# Side-chain mutations in a minibinder against a bacterial response regulator

The target was a response regulator transcription factor from the Rhizobium/Agrobacterium group.

Target sequence: MASQSPAPQQTVHLVESDLASRAAVARLLRDNGYDVAEYDDSEEFASAADEPRAGCVVISADQGSMDRGMIRDQPGAPLPVIYVSQVDDVRASVEAMKSGAVDFLLKPIDKHALLRAVAAAFELDHRERSAFIARQSIRSCAVSLTPRERQVFEAVTSGLMNKVIAYDLGISEIMVKVHRGRVMRKMNSRTLPDLVRKYDVLQQTLAESTELRKITALN

Starting binder sequence: PSPDEAVKEQMRRYGRSKGRDVEFSPPFEEVLEYLSPRTTFELFERALDSGDEEILRIFVKPQN

Co-folded model of the target and the binder:
């Protein structure tokens, strides 16, 4: 019987220093079925996280600093951010969106606009979080491979037959089969196509790192 | 009409109601690229209502 872990509960992390405004927004969201965690400022939000959080951030950009670093520097996958503001600063609004915000809403907040933005942010969070967790799981599995198992992993996913792998590595075919079985188990793969898919994920990450290294070296 | 054309028409109508012919400025293309139509119109409406010509220049060309 397979055990199920509870899915991470998506929460609206509401960052607003004005108590009346925060209470009104929190009530609106809770009345519409959302869990809400309230914070006075981005520093409180950042300091509260010992574990990864899910959902989205709704943060007031009024009078306070829009410290995007504190919102993004949290454990795990980054949370989608929705800014709300009373200030009519169009350039700041555009810059927030360029930096990756999901939406920028003006106070007084339109109820339907907020609910649509939160729903969209939760959908984005779910997709990005699931992808992030899957990639991290694959990386964790790969770290557990011995150097020999890594060599076999690369060779098998390249399509080499066990006989060829044995010759290339200077080991018996029996030992190749042993290592192949260990690779399949450690990578949580029951089929070769699944193993190849996981190898491709790891290679995409390596190619991105190598490309950054090349760009840095040329400068 | 597209959401972008709909918000432009909404802006033109609102401008006319305030006695202003709306001719969109080059920076306005960036606003449309990044902000929703609702937020775009709300920012324009506030700038026009307040007479903030510095902000209005982001949306529309100056009026002689």
């Amino acid at each position: 019987m397979a055990s199920q872990s509870p899915a991470p509960q998506q929460t609206v992390h509401l960052v607003e220093s004005d108590l009346a405004s925060r209470a009104a927004v929190a009530r609106l969201l809770r009345d519409n079925g959302y869990d809400v965690a309230e914070y006075d400022d981005s520093e409180e939000f950042a300091s509260a996280a010992d574990e990864p959080r899910a959902g989205c951030v709704v943060i007031s950009a009024d009078q306070g600093s829009m410290d995007r670093g504190m919102i993004r520097d949290q454990p795990g996958a980054p949370l989608p951010v929705i800014y709300v503001s009373q200030v009519d600063d169009v350039r700041a609004s555009v810059e927030a969106m360029k930096s990756g915000a999901v939406d920028f809403l003006l106070k007084p907040i339109d109820k339907h606009a907020l609910l649509r933005a939160v729903a969209a942010a939760f959908e984005l969070d779910h997709r990005e979080r699931s992808a992030f967790i899957a990639r991290q799981s694959i990386r964790s599995c790969a770290v557990s491979l011995t150097p020999r198992e890594r060599q076999v992993f690369e060779a098998v996913t390249s399509g080499l037959m066990n006989k060829v792998i044995a010759y290339d590595l200077g080991i018996s075919e029996i030992m190749v089969k042993v290592h192949r079985g260990r690779v399949m188990r450690k990578m949580n793969s029951r089929t070769l196509p699944d193993l190849v898919r996981k190898y491709d994920v790891l290679q995409q990450t390596l190619a991105e790192s190598t490309e950054l290294r090349k760009i840095t070296a040329l400068n | 009409p597209s959401p972008d054309e709909a918000v432009k028409e909404q802006m033109r109508r609102y401008g006319r109601s305030k006695g202003r012919d709306v001719e969109f400025s080059p920076p306005f293309e960036e606003v449309l690229e990044y902000l929703s139509p609702r937020t775009t119109f709300e920012l324009f409406e506030r700038a026009l209502d307040s007479g903030d010509e510095e902000i209005l220049r982001i949306f529309v060309k100056p009026q002689n």

All structures and changes in binding described here were predicted by computation, and none was measured.

## Arg46Gln

With the starting design as the baseline, predicted affinity decreased following Arg46Gln. This mutation in helix 3 of the binder exchanged a long, positively charged side chain for a shorter, neutral amide. Neither design could be placed reliably on the target, so no particular contact explained the loss, and arginine was kept.

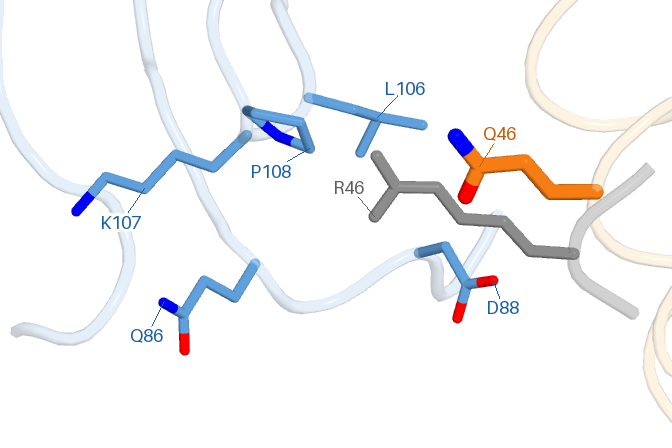
Arg46Gln is shown with the old side chain in gray, the new one in orange, and target residues Gln86, Asp88, Leu106, Lys107 and Pro108 in blue. Only one of the repeated predictions is pictured each time, with dashes for its possible hydrogen bonds; the discussion ignores those that don't recur across predictions.

## Arg38Glu

Carrying Arg38Glu, the binder was predicted to bind more weakly than the baseline. The mutation reversed a charge in helix 3, which may have made the electrostatics less favorable, but the binding geometry was uncertain both before and after. The variant was set aside.

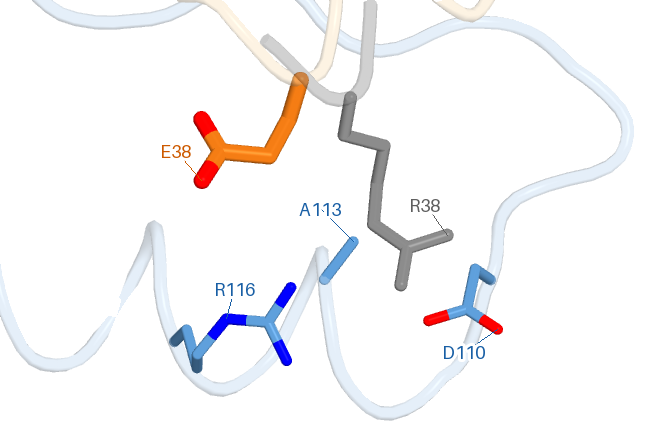
Arg38Glu is shown with target residues Asp110, Ala113 and Arg116.

## Arg46Pro

Arg46Pro rendered the modelled binder less sticky toward the target. Proline lacks a backbone amide hydrogen and tends to disrupt helices, so it may have distorted helix 3 as well as removing a charge. No dependable contacts were available to test this inference, and the starting design remained the baseline.

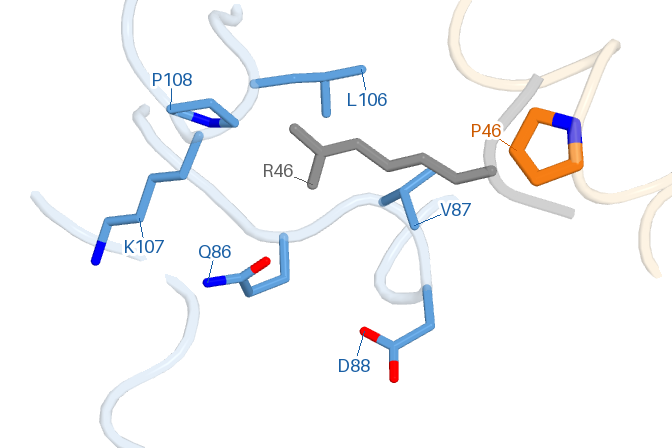
Arg46Pro appears alongside target residues including Asp88, Leu106 and Lys107.

## Ile58Met

When Ile58Met was applied to helix 4, predicted binding went up. Whereas the baseline had no well-defined position on the target, this variant did, with Met58 resting against target residues Val90 and Arg91. Methionine is longer and more flexible than isoleucine, and it plausibly reached the valine and the hydrocarbon portion of the arginine more easily. This variant became the baseline.

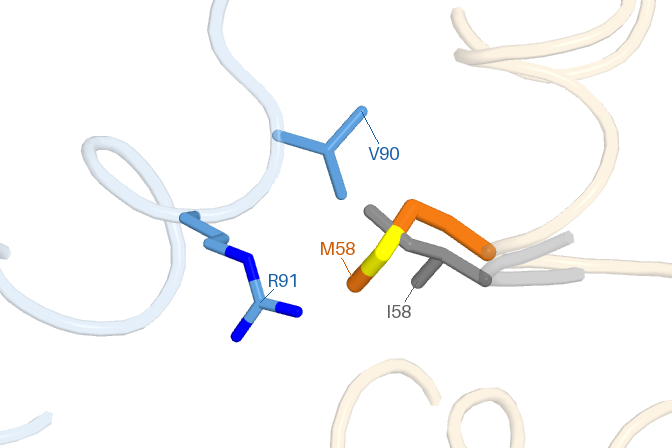
Ile58Met is shown with target residues Val90 and Arg91.

## Arg46Trp

Introducing Arg46Trp sharply lowered the binder's predicted affinity. In the new baseline, Arg46 lay against target Leu106 and formed a hydrogen bond to the backbone of target Lys107. With tryptophan, no reliable complex emerged, and the mutation was dropped. Since glutamine and proline had also fared worse than arginine in the starting design, the position probably needed its combination of reach, flexibility and a charged, hydrogen-bonding tip.

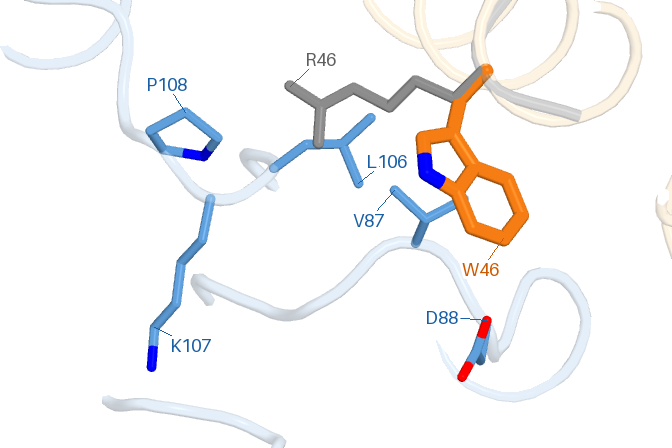
Arg46Trp is superimposed on the baseline's pose, with target residues Val87, Asp88, Leu106, Lys107 and Pro108.

## Tyr34Asn

With Tyr34Asn, the computed complex seemed more loosely bound. Tyr34, in helix 2 of the binder, had covered Val94, Met97 and Lys98 on a target helix, whereas asparagine reached only Val94. A broad aromatic ring can bury several neighboring side chains at once, and the small polar amide apparently could not replace that surface. Tyrosine was retained.

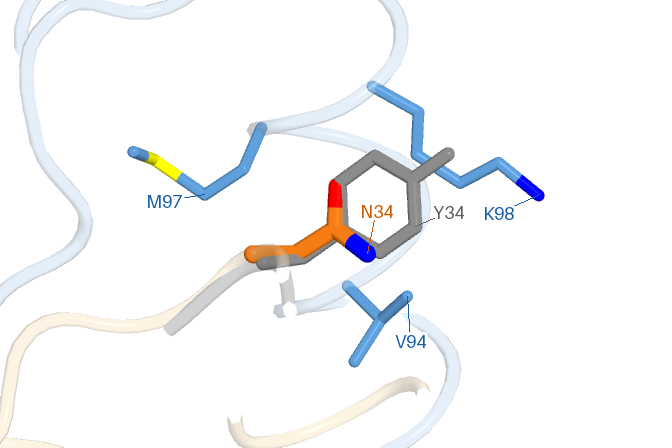
Tyr34Asn is drawn with target residues Val94, Met97 and Lys98.

## Phe59Leu

Relative to the baseline, computed affinity fell after Phe59Leu. The phenylalanine in helix 4 had packed against target Val90, but the leucine variant could not be positioned with confidence. Both residues are hydrophobic, which suggested that the size or flat shape of the ring also mattered. The baseline kept Phe59.

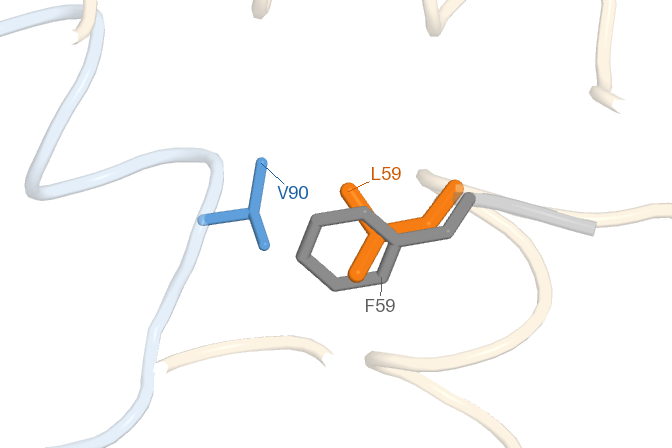
Phe59Leu is shown with target residue Val90.

## Met58Leu

The variant carrying Met58Leu was expected to be a weaker binder than the baseline. The fit of Met58 against target Val90 and Arg91 gave way to an uncertain binding geometry, and methionine was kept. Isoleucine and leucine had now both fared worse at this helix 4 position, consistent with a preference for a long, unbranched side chain.

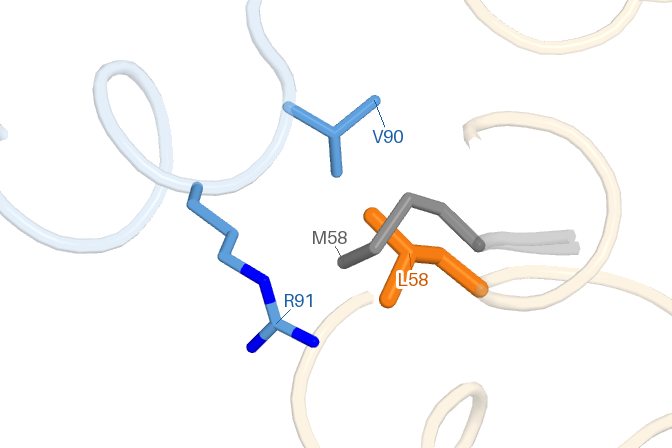
Met58Leu appears with target residues Val90 and Arg91.

## Leu35Glu

Leu35Glu made the binder far less sticky toward the target in the prediction. Leu35 sat in the loop between helices 2 and 3 and nestled against target Ser93 and Val94, while the glutamate variant had no clear placement. Burying a carboxylate against a largely nonpolar surface strips away its water with little compensation, a likely reason for the large loss. Leucine stayed.

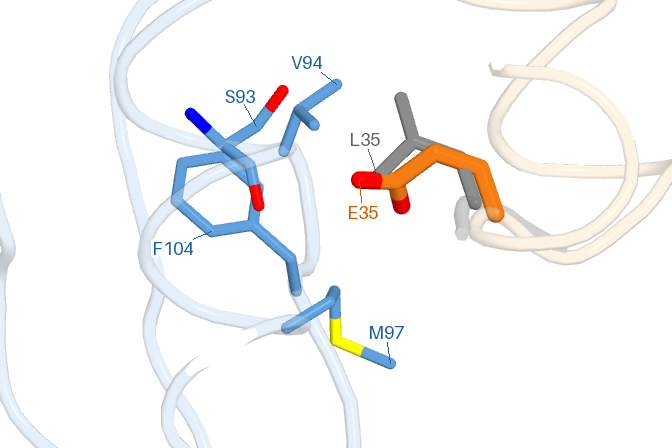
Leu35Glu is overlaid on the baseline's pose, with target residues Ser93, Val94, Met97 and Phe104.

## Arg46Tyr

When Arg46Tyr was applied, predicted binding dropped steeply. The arginine's packing against target Leu106 and its hydrogen bond to the target Lys107 backbone had no dependable counterpart in the variant, which was discarded. Tyrosine, like tryptophan, can donate a hydrogen bond, but a rigid, uncharged ring seemed a poor substitute for arginine at this point in helix 3.

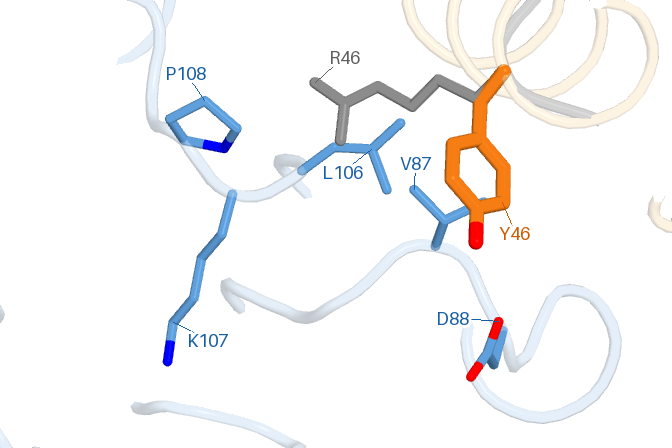
Arg46Tyr is laid onto the baseline's pose, with target residues Val87, Asp88, Leu106, Lys107 and Pro108.

## Glu42Trp

Introducing Glu42Trp into helix 3 greatly reduced computed affinity. Glu42 had only grazed target Leu106, and after the mutation the complex was no longer well defined. Losing so light a contact hardly explained so large an effect, although the bulky indole may have crowded the surrounding interface. The mutation was not carried forward.

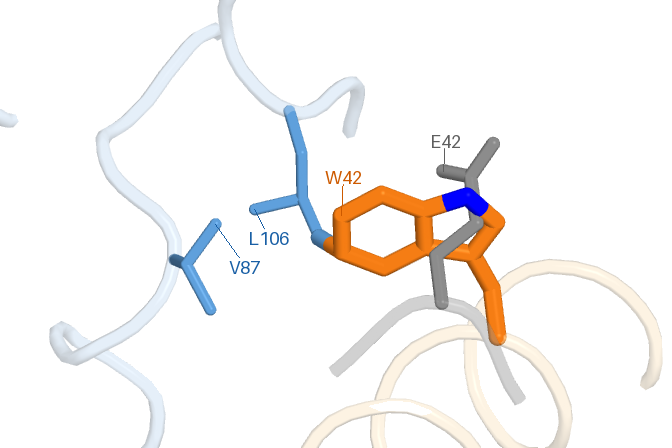
Glu42Trp is drawn with target residues Val87 and Leu106.

## Ser50Lys

With Ser50Lys, the modelled complex seemed more tightly bound. The short serine in helix 3 had made no consistent contact with the target, whereas lysine formed a salt bridge with Asp88 in a target loop. Its length and positive charge probably supplied the gain, although binder Leu35 also picked up a contact with target Met97. Lys50 joined Met58 in the baseline.

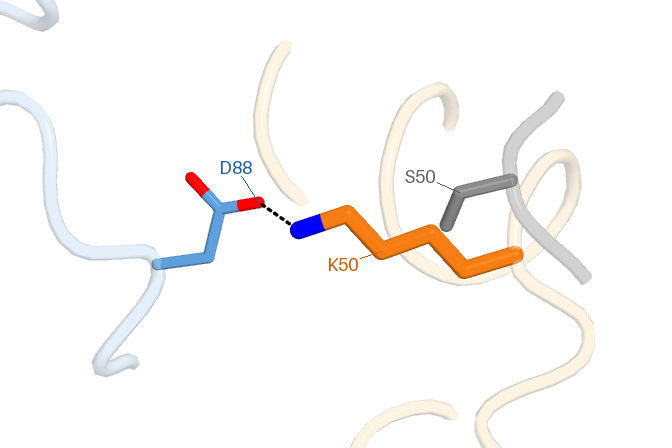
Ser50Lys is shown with target residue Asp88.

## Ile55Gln

Predicted affinity increased over the updated baseline following Ile55Gln. Isoleucine, in helix 4, had merely brushed target Asp88 and Val90. Glutamine both packed against Val90 and hydrogen-bonded to its backbone. A polar side chain can suit a hydrophobic neighbor when that neighbor offers an accessible backbone group, and this likely accounted for the improvement. Gln55 was added to the baseline.

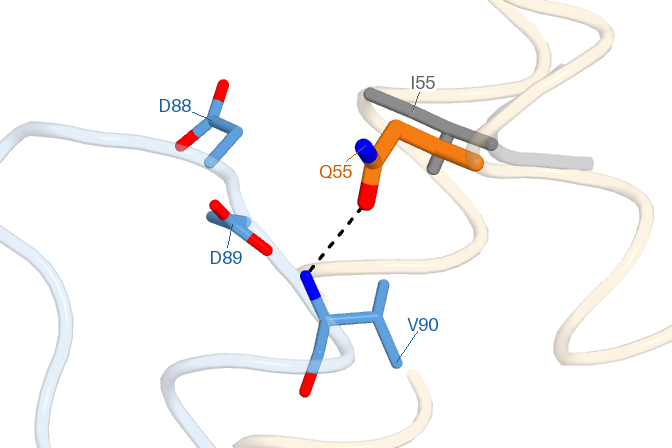
Ile55Gln appears with target residues Asp88, Asp89 and Val90.

## Glu42Gln

Carrying Glu42Gln, the binder was predicted to bind about as well as the baseline. Glutamine rested more fully against target Leu106 than glutamate had, but the closer contact brought no evident benefit, and Glu42 was kept. Taken with the tryptophan variant, this suggested that bulk mattered more than charge at this helix 3 position.

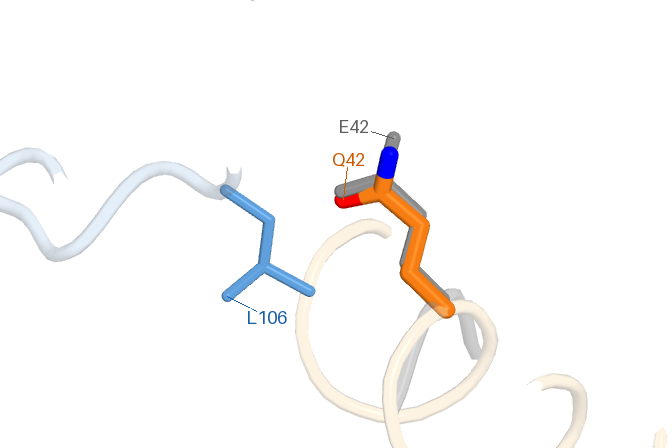
Glu42Gln is drawn with target residue Leu106.

## Arg38Gln

Arg38Gln left the modelled binder about as sticky toward the target as before. In helix 3, Arg38 had packed against target Asp110 and formed a salt bridge with it, but also lay near the like charge of target Arg116. Glutamine gave up the bridge, removed the repulsion and hydrogen-bonded to Arg116, changes that may have cancelled. The glutamate tried in the starting design might instead have been repelled by Asp110. Arg38 remained in the baseline.

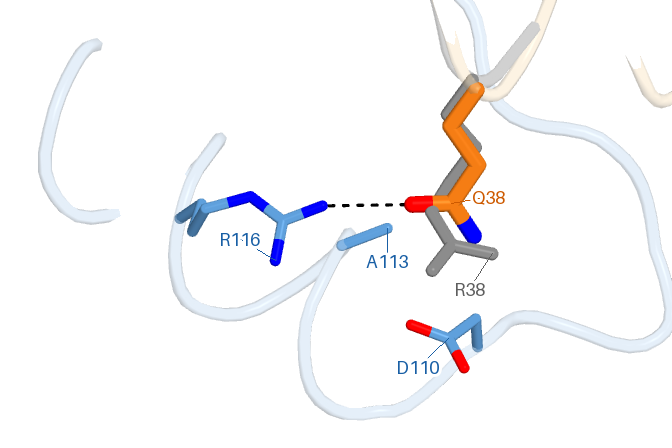
Arg38Gln is shown with target residues Asp110, Ala113 and Arg116.

## Gly15Ala

When Gly15Ala was applied to helix 1, predicted binding stayed essentially flat. Neither residue made a lasting contact with the target. Alanine generally stabilizes a helix better than glycine does, but any such effect was not apparent in the outcome, and the baseline was unchanged.

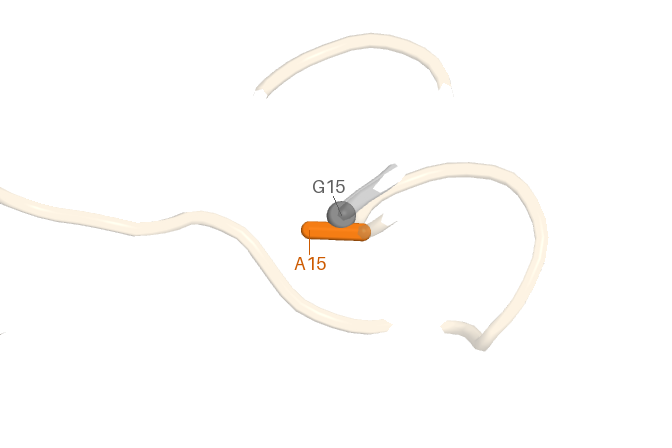
Gly15Ala is shown with no target residue near enough to be drawn.

## Ile58Met, Ser50Lys and Ile55Gln together

The best design in the series carried Ile58Met, Ser50Lys and Ile55Gln. It was predicted to bind far better than the starting design, and its interface was modelled with confidence.

Final binder sequence: PSPDEAVKEQMRRYGRSKGRDVEFSPPFEEVLEYLSPRTTFELFERALDKGDEEQLRMFVKPQN

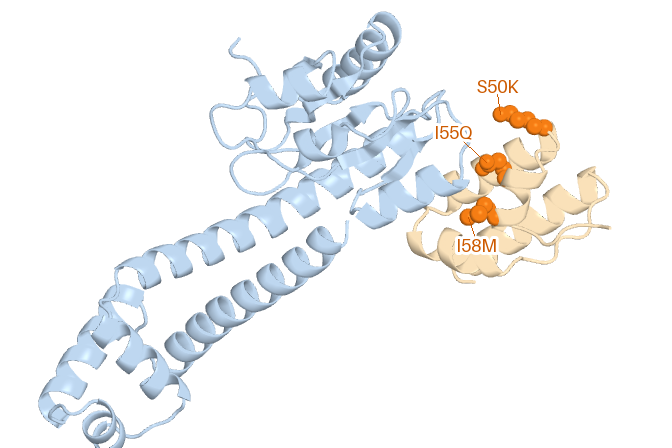
The final complex is shown with the target in pale blue, the binder in pale orange, and the side chains that differ from the start as orange spheres.

## What the predictions favored

The predictions favored a binder that covered the target helix running through Val90, Val94 and Met97 with well-fitted nonpolar surfaces. On the binder, this meant a flexible methionine at position 58, aromatic rings at 34 and 59, and leucine at 35. Position 55 was better served by glutamine, which combined packing with a hydrogen bond to the target backbone.

Around target Asp88, Leu106 and Lys107, long, positively charged side chains were preferred. In the final complex, binder Arg46 and Lys50 both formed salt bridges with Asp88, and Arg46 kept its contacts with Leu106 and the Lys107 backbone. Other binder residues took part but were never varied, so their preferences remained untested. Glu30 paired with target Lys98, Thr39 hydrogen-bonded to the backbone of target Phe104, and Leu43 lay against target Asp88, Val90 and Leu106.

Glutamine was tolerated at binder positions 38 and 42, as was alanine at 15. The changes most strongly disfavored were an aromatic ring at 46, tryptophan at 42 and a negative charge at 35. The predictions also argued against glutamine or proline at 46, glutamate at 38, branched side chains at 58, and smaller residues in place of the rings at 34 and 59.